# Fitting a nanobody to a DUF1553 protein

This site on the DUF1553 domain-containing protein from Cystobacter fuscus poses a problem of mixed chemistry. Its largely helical surface sets leucine, methionine and phenylalanine among hydroxyl groups and charges, so a binder must cover nonpolar atoms without stripping water from polar groups that then find no partner.

Target sequence: MVVYEPLKTTGATTPNVIDRMALAACARRVSLDVTTPGEALLFKRLELDAQGRLAHREGAPVRDAITSLYQRALLRNPTPTEVDTLSQLSTRMESMGSQTPGRDWMTLACFTVLSSAESVFF

Starting nanobody (VHH): QVQLVESGGGLVQPRGSLRLSCAASGFTGPILVMSWYRQAPGKEREMVSTIFLYLPETNYSDSVKGRFTISRDNAKNTVYLHMNSLKPEDTAVYYCNAFSLGDDPWGQGTQVTVSS

All structures and binding outcomes here are computer predictions, not measurements. Numbering runs sequentially along each chain rather than following an antibody scheme. Target residues are labelled as such, and all others belong to the nanobody. Each variant is built on the running best and compared with it.

## CDR2 and the nonpolar helix faces

The first variant, L55S, scores below the starting design. In CDR2, L55 rests against target D104, T107 and L108, whereas serine finds no lasting partner and the nanobody settles differently. The likely cost is the loss of a side chain long and nonpolar enough to cover this stretch of helix.

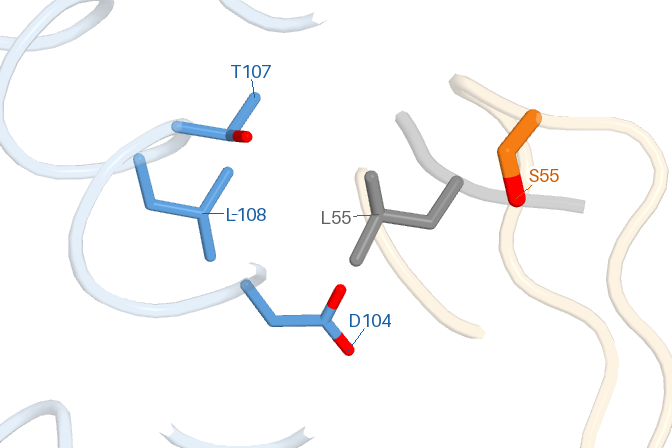
L55S beside target D104, T107 and L108, with the old side chain gray, the new one orange and target residues blue. Each close-up shows one of several predicted models, with close polar atoms joined by dashes; the description keeps to bonds found in a majority of the models.

S35P/L55D/F99Y also comes out behind in the prediction. Proline in CDR1 makes fuller contact with target M96, but D55 trades leucine's packing for a negative charge near target D104. In CDR3, Y99 keeps target L89 while losing target T85 and M96. Repulsion and lost packing are both plausible causes, and the starting design stays.

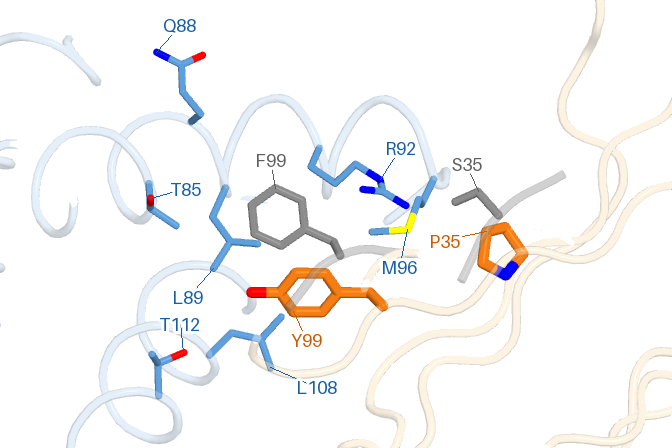
F99Y and S35P with target T85, L89, R92 and M96.

## Charged partners of CDR3 and CDR1

D104E, in the nanobody's CDR3, comes out ahead and becomes the running best. Both acids form a salt bridge with target R92, although the pose adjusts. Glutamate's extra methylene may let the charges meet with less strain, but the contacts alone do not explain the gain.

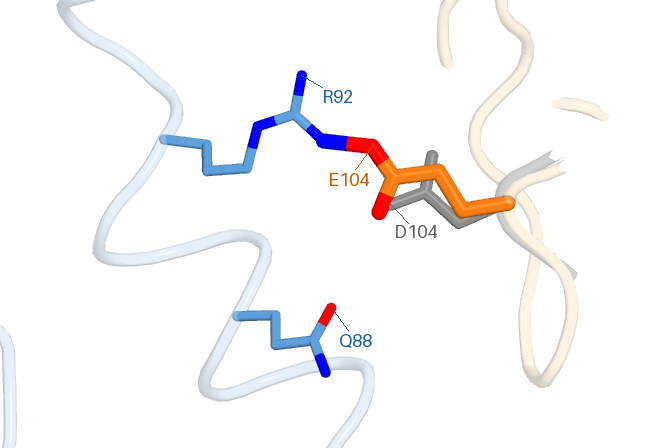
Nanobody mutation D104E with target Q88 and R92.

P30K/L55W/G102P scores above that design, and all three mutations are carried forward. In CDR1, K30 retains proline's contact with target F111 and adds a salt bridge to target D19 and a hydrogen bond to the backbone of target S115. The broad ring of W55 keeps target T107 and L108 while reaching target Y4 and L23. In CDR3, P102 gives up glycine's backbone hydrogen bond to target T85. The new charge pair and wider nonpolar coverage both look useful, though their contributions cannot be separated.

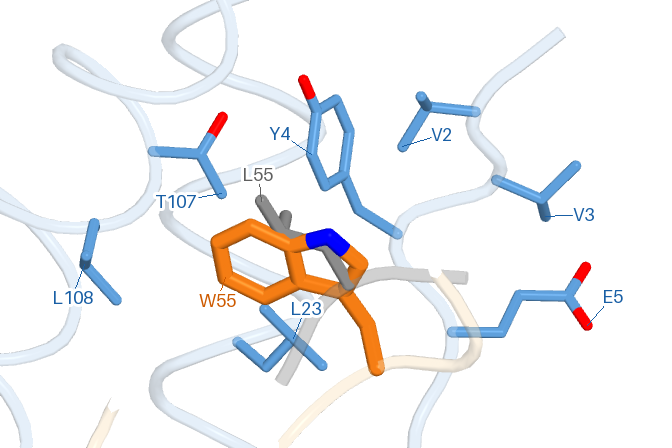
L55W among target Y4, L23, T107 and L108.

## Across CDR2 and CDR3

Y54K/N59L/L101S falls far behind the running best. Beforehand, Y54 lies against target D19 and F111, N59 against target G97, and L101 against target T85 and T112. The variant cannot be placed reliably, so its contacts are unknown. Losing an aromatic ring and a leucine may weaken both loops' packing at once.

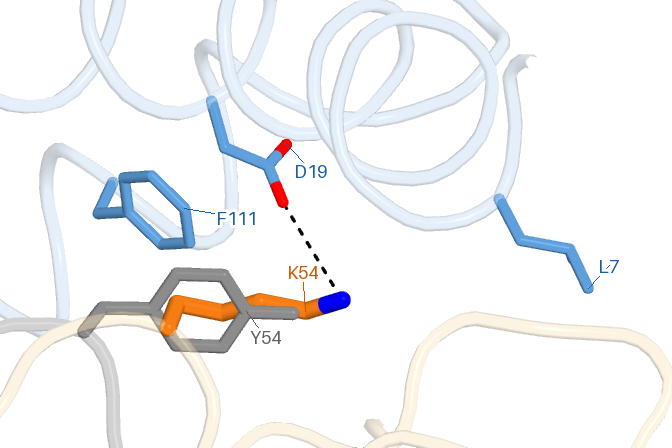
Y54K with target L7, D19 and F111.

W55R/E104P likewise scores far below. R55 gains a salt bridge to target D104 and hydrogen bonds to target S98 and T100, but abandons the patch that tryptophan covers. P104 cannot pair with target R92, and in the altered pose K30 loses its salt bridge too. The new polar contacts apparently fail to repay these losses.

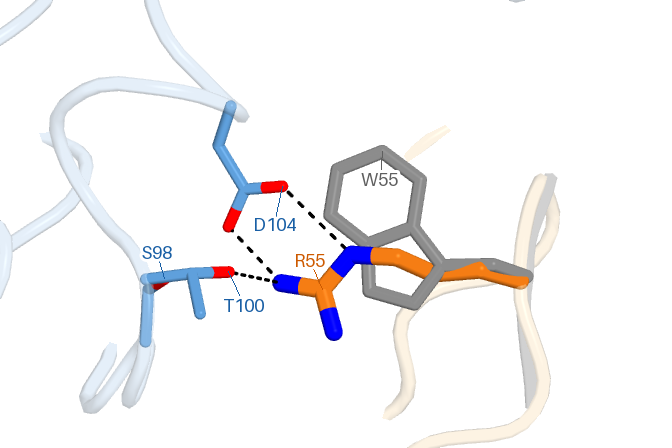
W55R with target S98, T100 and D104, the old binder overlaid on the new pose.

With F52A/N97Q, the design comes out far behind. Alanine removes the ring that meets target M93, while glutamine lengthens the CDR3 amide that hydrogen bonds to target R92. No dependable structure emerges to show whether a cavity, a misplaced amide or both are responsible.

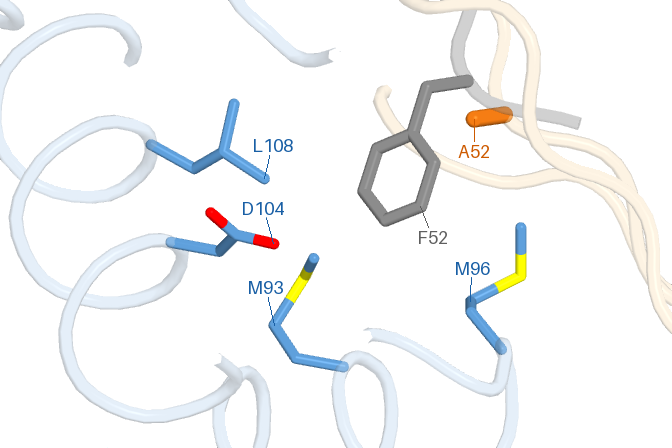
F52A with target M93, M96, D104 and L108.

E57F/N97Q also lands far below the running best, again without a trustworthy pose. E57 touches target V2 and sits near the like-charged target D104, so removing its charge might seem helpful. The shared N97Q casts suspicion on the longer amide, since hydrogen bonds depend on geometry, but the bulky F57 could be harmful in its own right.

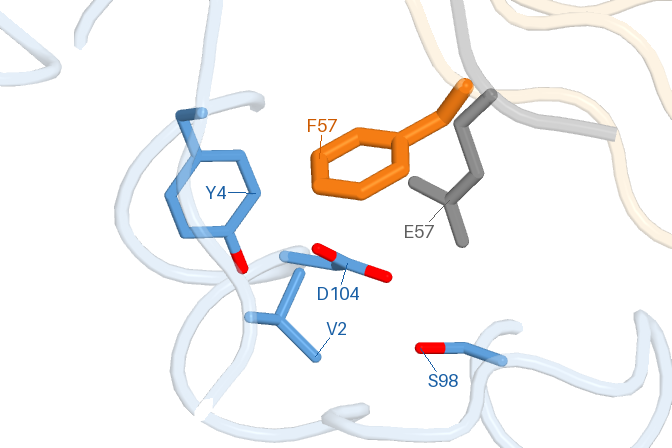
E57F with target V2, Y4, S98 and D104.

L53F scores about level with the running best and is not kept. Leucine and phenylalanine both merely graze target L7, which suggests that this CDR2 side chain contributes little to the interface.

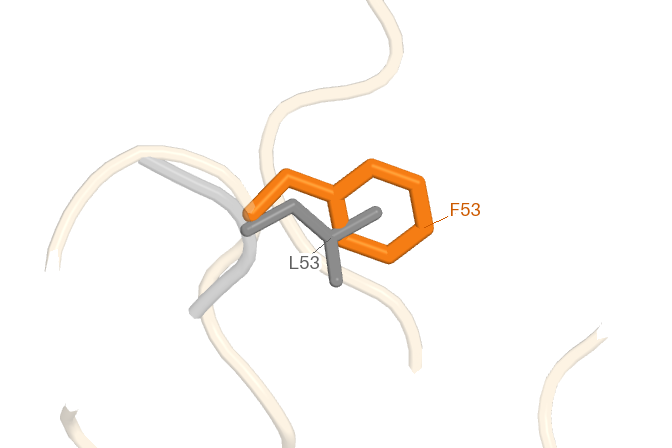
L53F, with no target residue near enough to be drawn.

## CDR1 and its neighbours around target F111

K30Q/L32Y/E57L comes out far behind in the prediction. Glutamine cannot reproduce the salt bridge from K30 to target D19, and tyrosine puts a larger, hydroxyl-bearing ring where L32 fits among target L108, F111 and T112. Any relief from removing the charge of E57 is insufficient. With no reliable pose, the cause remains uncertain.

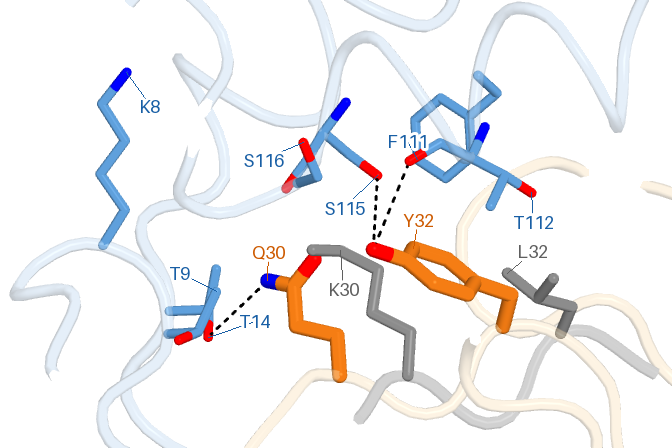
K30Q and L32Y with target F111, T112 and S115.

L32F/W55I scores below the running best. Although larger than leucine, F32 keeps only target L108 as the nanobody repositions. I55 touches target D104 and L108 but loses target Y4, L23 and T107. Both positions remain hydrophobic, so shape and reach probably matter as well as nonpolar character.

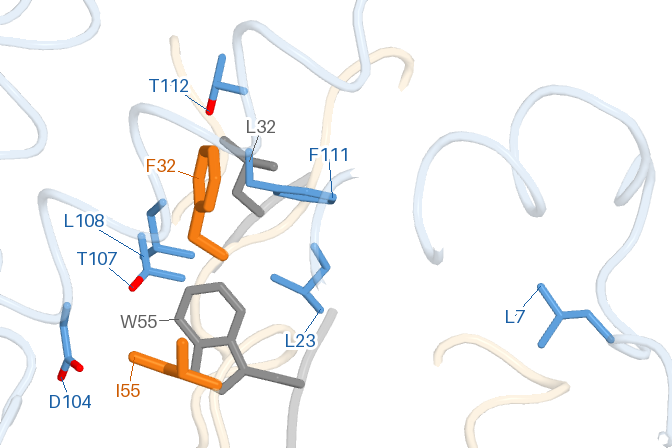
W55I and L32F with target L23, D104, T107, L108 and F111.

The prediction puts L32M/T50N/E57D far behind and offers no credible arrangement of the complex. Methionine replaces the branched L32 with a flexible chain, and aspartate shortens residue 57 while keeping its charge. Asparagine replaces a CDR2 threonine that both nestles against target M96 and hydrogen bonds to its backbone. Modest chemical changes can evidently be costly in combination.

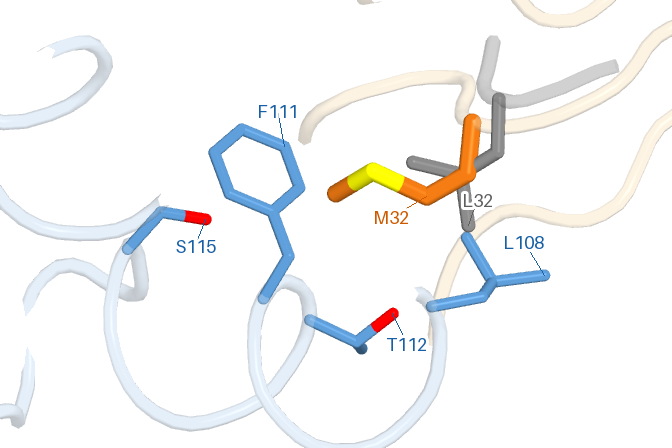
L32M with target L108, F111, T112 and S115.

L32I/Y54M/F99W scores far below as well. I32 holds target L108 but loses target F111 and T112, while M54 keeps target F111 and exchanges target D19 for target P15. W99 retains target L89 and reaches target Q88 and R92 at the expense of target T85. Every replacement of L32 so far accompanies a setback, suggesting that leucine's shape suits this spot, though it is never changed alone.

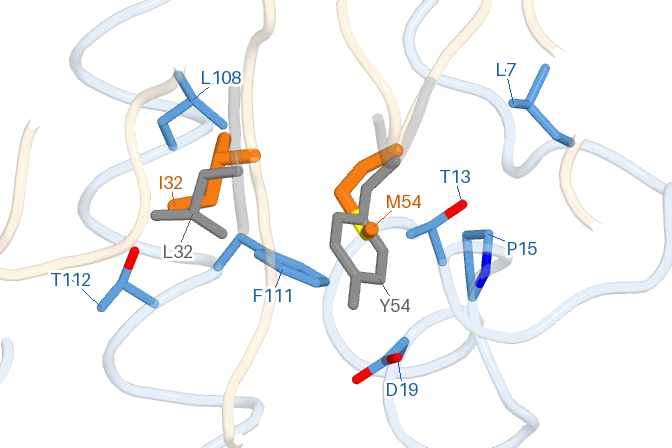
Y54M and L32I with target P15, D19, L108, F111 and T112.

## The aromatic side chains of CDR2

F52Y/W55V comes out far behind. Y52 preserves the contact with target M93, but the small V55 reaches only target T107, and L32 loses target L108 and T112. Reduced coverage of the helix is a reasonable explanation, although a penalty for the added hydroxyl cannot be excluded.

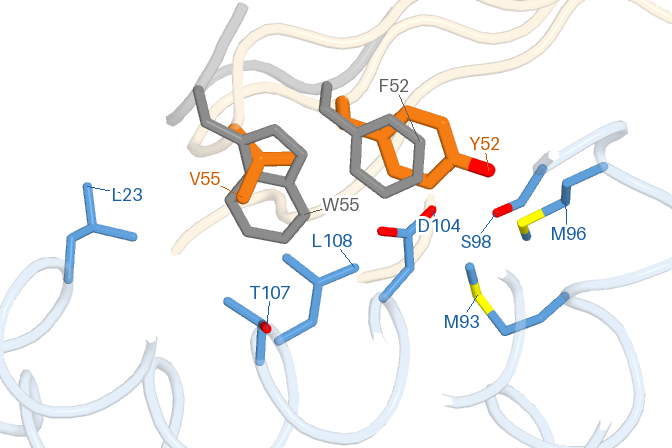
W55V and F52Y with target L23, M93, T107 and L108.

L53I/Y54S/P56A scores far below the running best. S54 still meets target F111 but no longer target D19, and residues 53 and 56 both lose touch with target L7. Besides removing packing surface, the variant replaces a proline that may hold the loop in shape.

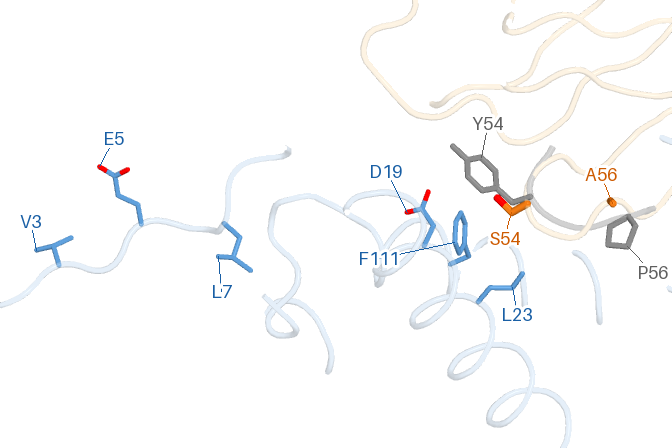
Y54S and P56A with target L7, D19, L23 and F111.

## CDR3 and the helix around target T85

F99K alone puts the design far behind. Phenylalanine lies against target T85 and L89, whereas lysine meets target M21 in a changed pose. F52 also loses target M93, and N97 its hydrogen bond to target R92. The ring probably anchors CDR3 on a surface poorly suited to a flexible, charged chain.

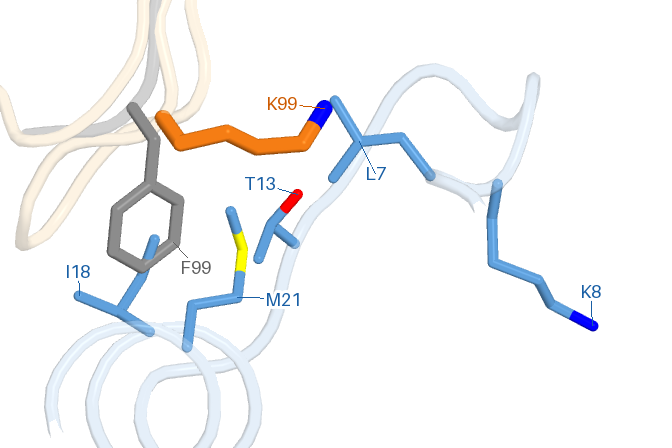
F99K with target I18 and M21, the old binder overlaid on the new pose.

L53F/L101I comes out ahead, and both mutations are kept. F53 makes no persistent contact, while I101 retains target T85 and T112 and adds target E82 and L86. Elsewhere, framework Y37 gains a hydrogen bond to target R92, though T50 loses its bond to the backbone of target M96. Because L53F alone makes little difference, L101I is the likelier cause, perhaps because branching nearer the backbone fits this helix better. Cooperation between the two remains possible.

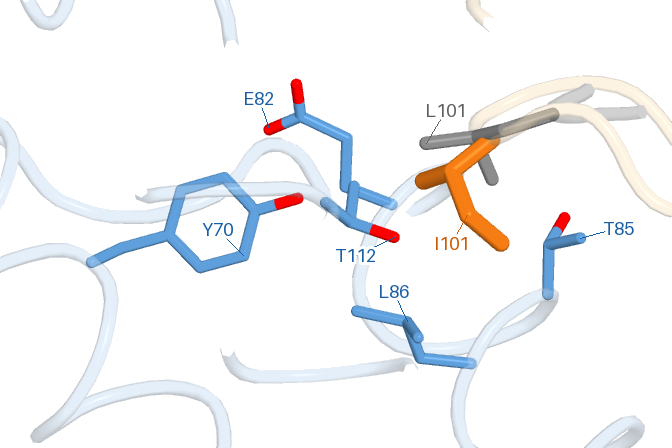
L101I with target Y70, E82, T85, L86 and T112.

## The whole interface

The overall best design carries P30K/L53F/L55W/L101I/G102P/D104E. It scores far above the start, and its interface is predicted with confidence.

Final sequence: QVQLVESGGGLVQPRGSLRLSCAASGFTGKILVMSWYRQAPGKEREMVSTIFFYWPETNYSDSVKGRFTISRDNAKNTVYLHMNSLKPEDTAVYYCNAFSIPDEPWGQGTQVTVSS

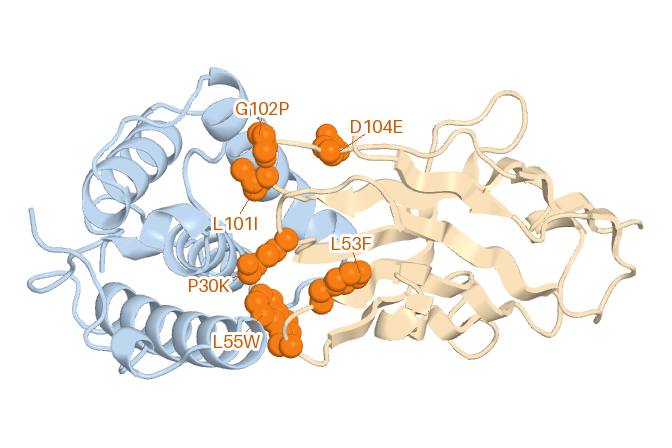
The final complex, with the target pale blue, the nanobody pale orange and side chains that differ from the start as orange spheres.

The predictions favor closely fitted nonpolar side chains on the target's helices. These include tryptophan at 55 across target L23, T107 and L108, leucine at 32 against target L108 and F111, phenylalanine at 99 over target T85 and L89, and isoleucine at 101 beside target L86. They also favor retaining F52 by target M93, T50 by target M96 and Y54 by target F111, while position 53 accepts leucine or phenylalanine.

Around this packing, the preferred design complements the target's charges: K30 pairs with target D19, and E104 with target R92, which also hydrogen bonds to N97 and Y37. Single mutations give the most direct evidence at 55, 99 and 104, and most other preferences rest on combined changes.

The predictions argue against small or charged residues at 55, lysine at 99, and combinations that reshape L32, lengthen N97, strip the CDR2 rings or break the salt bridges.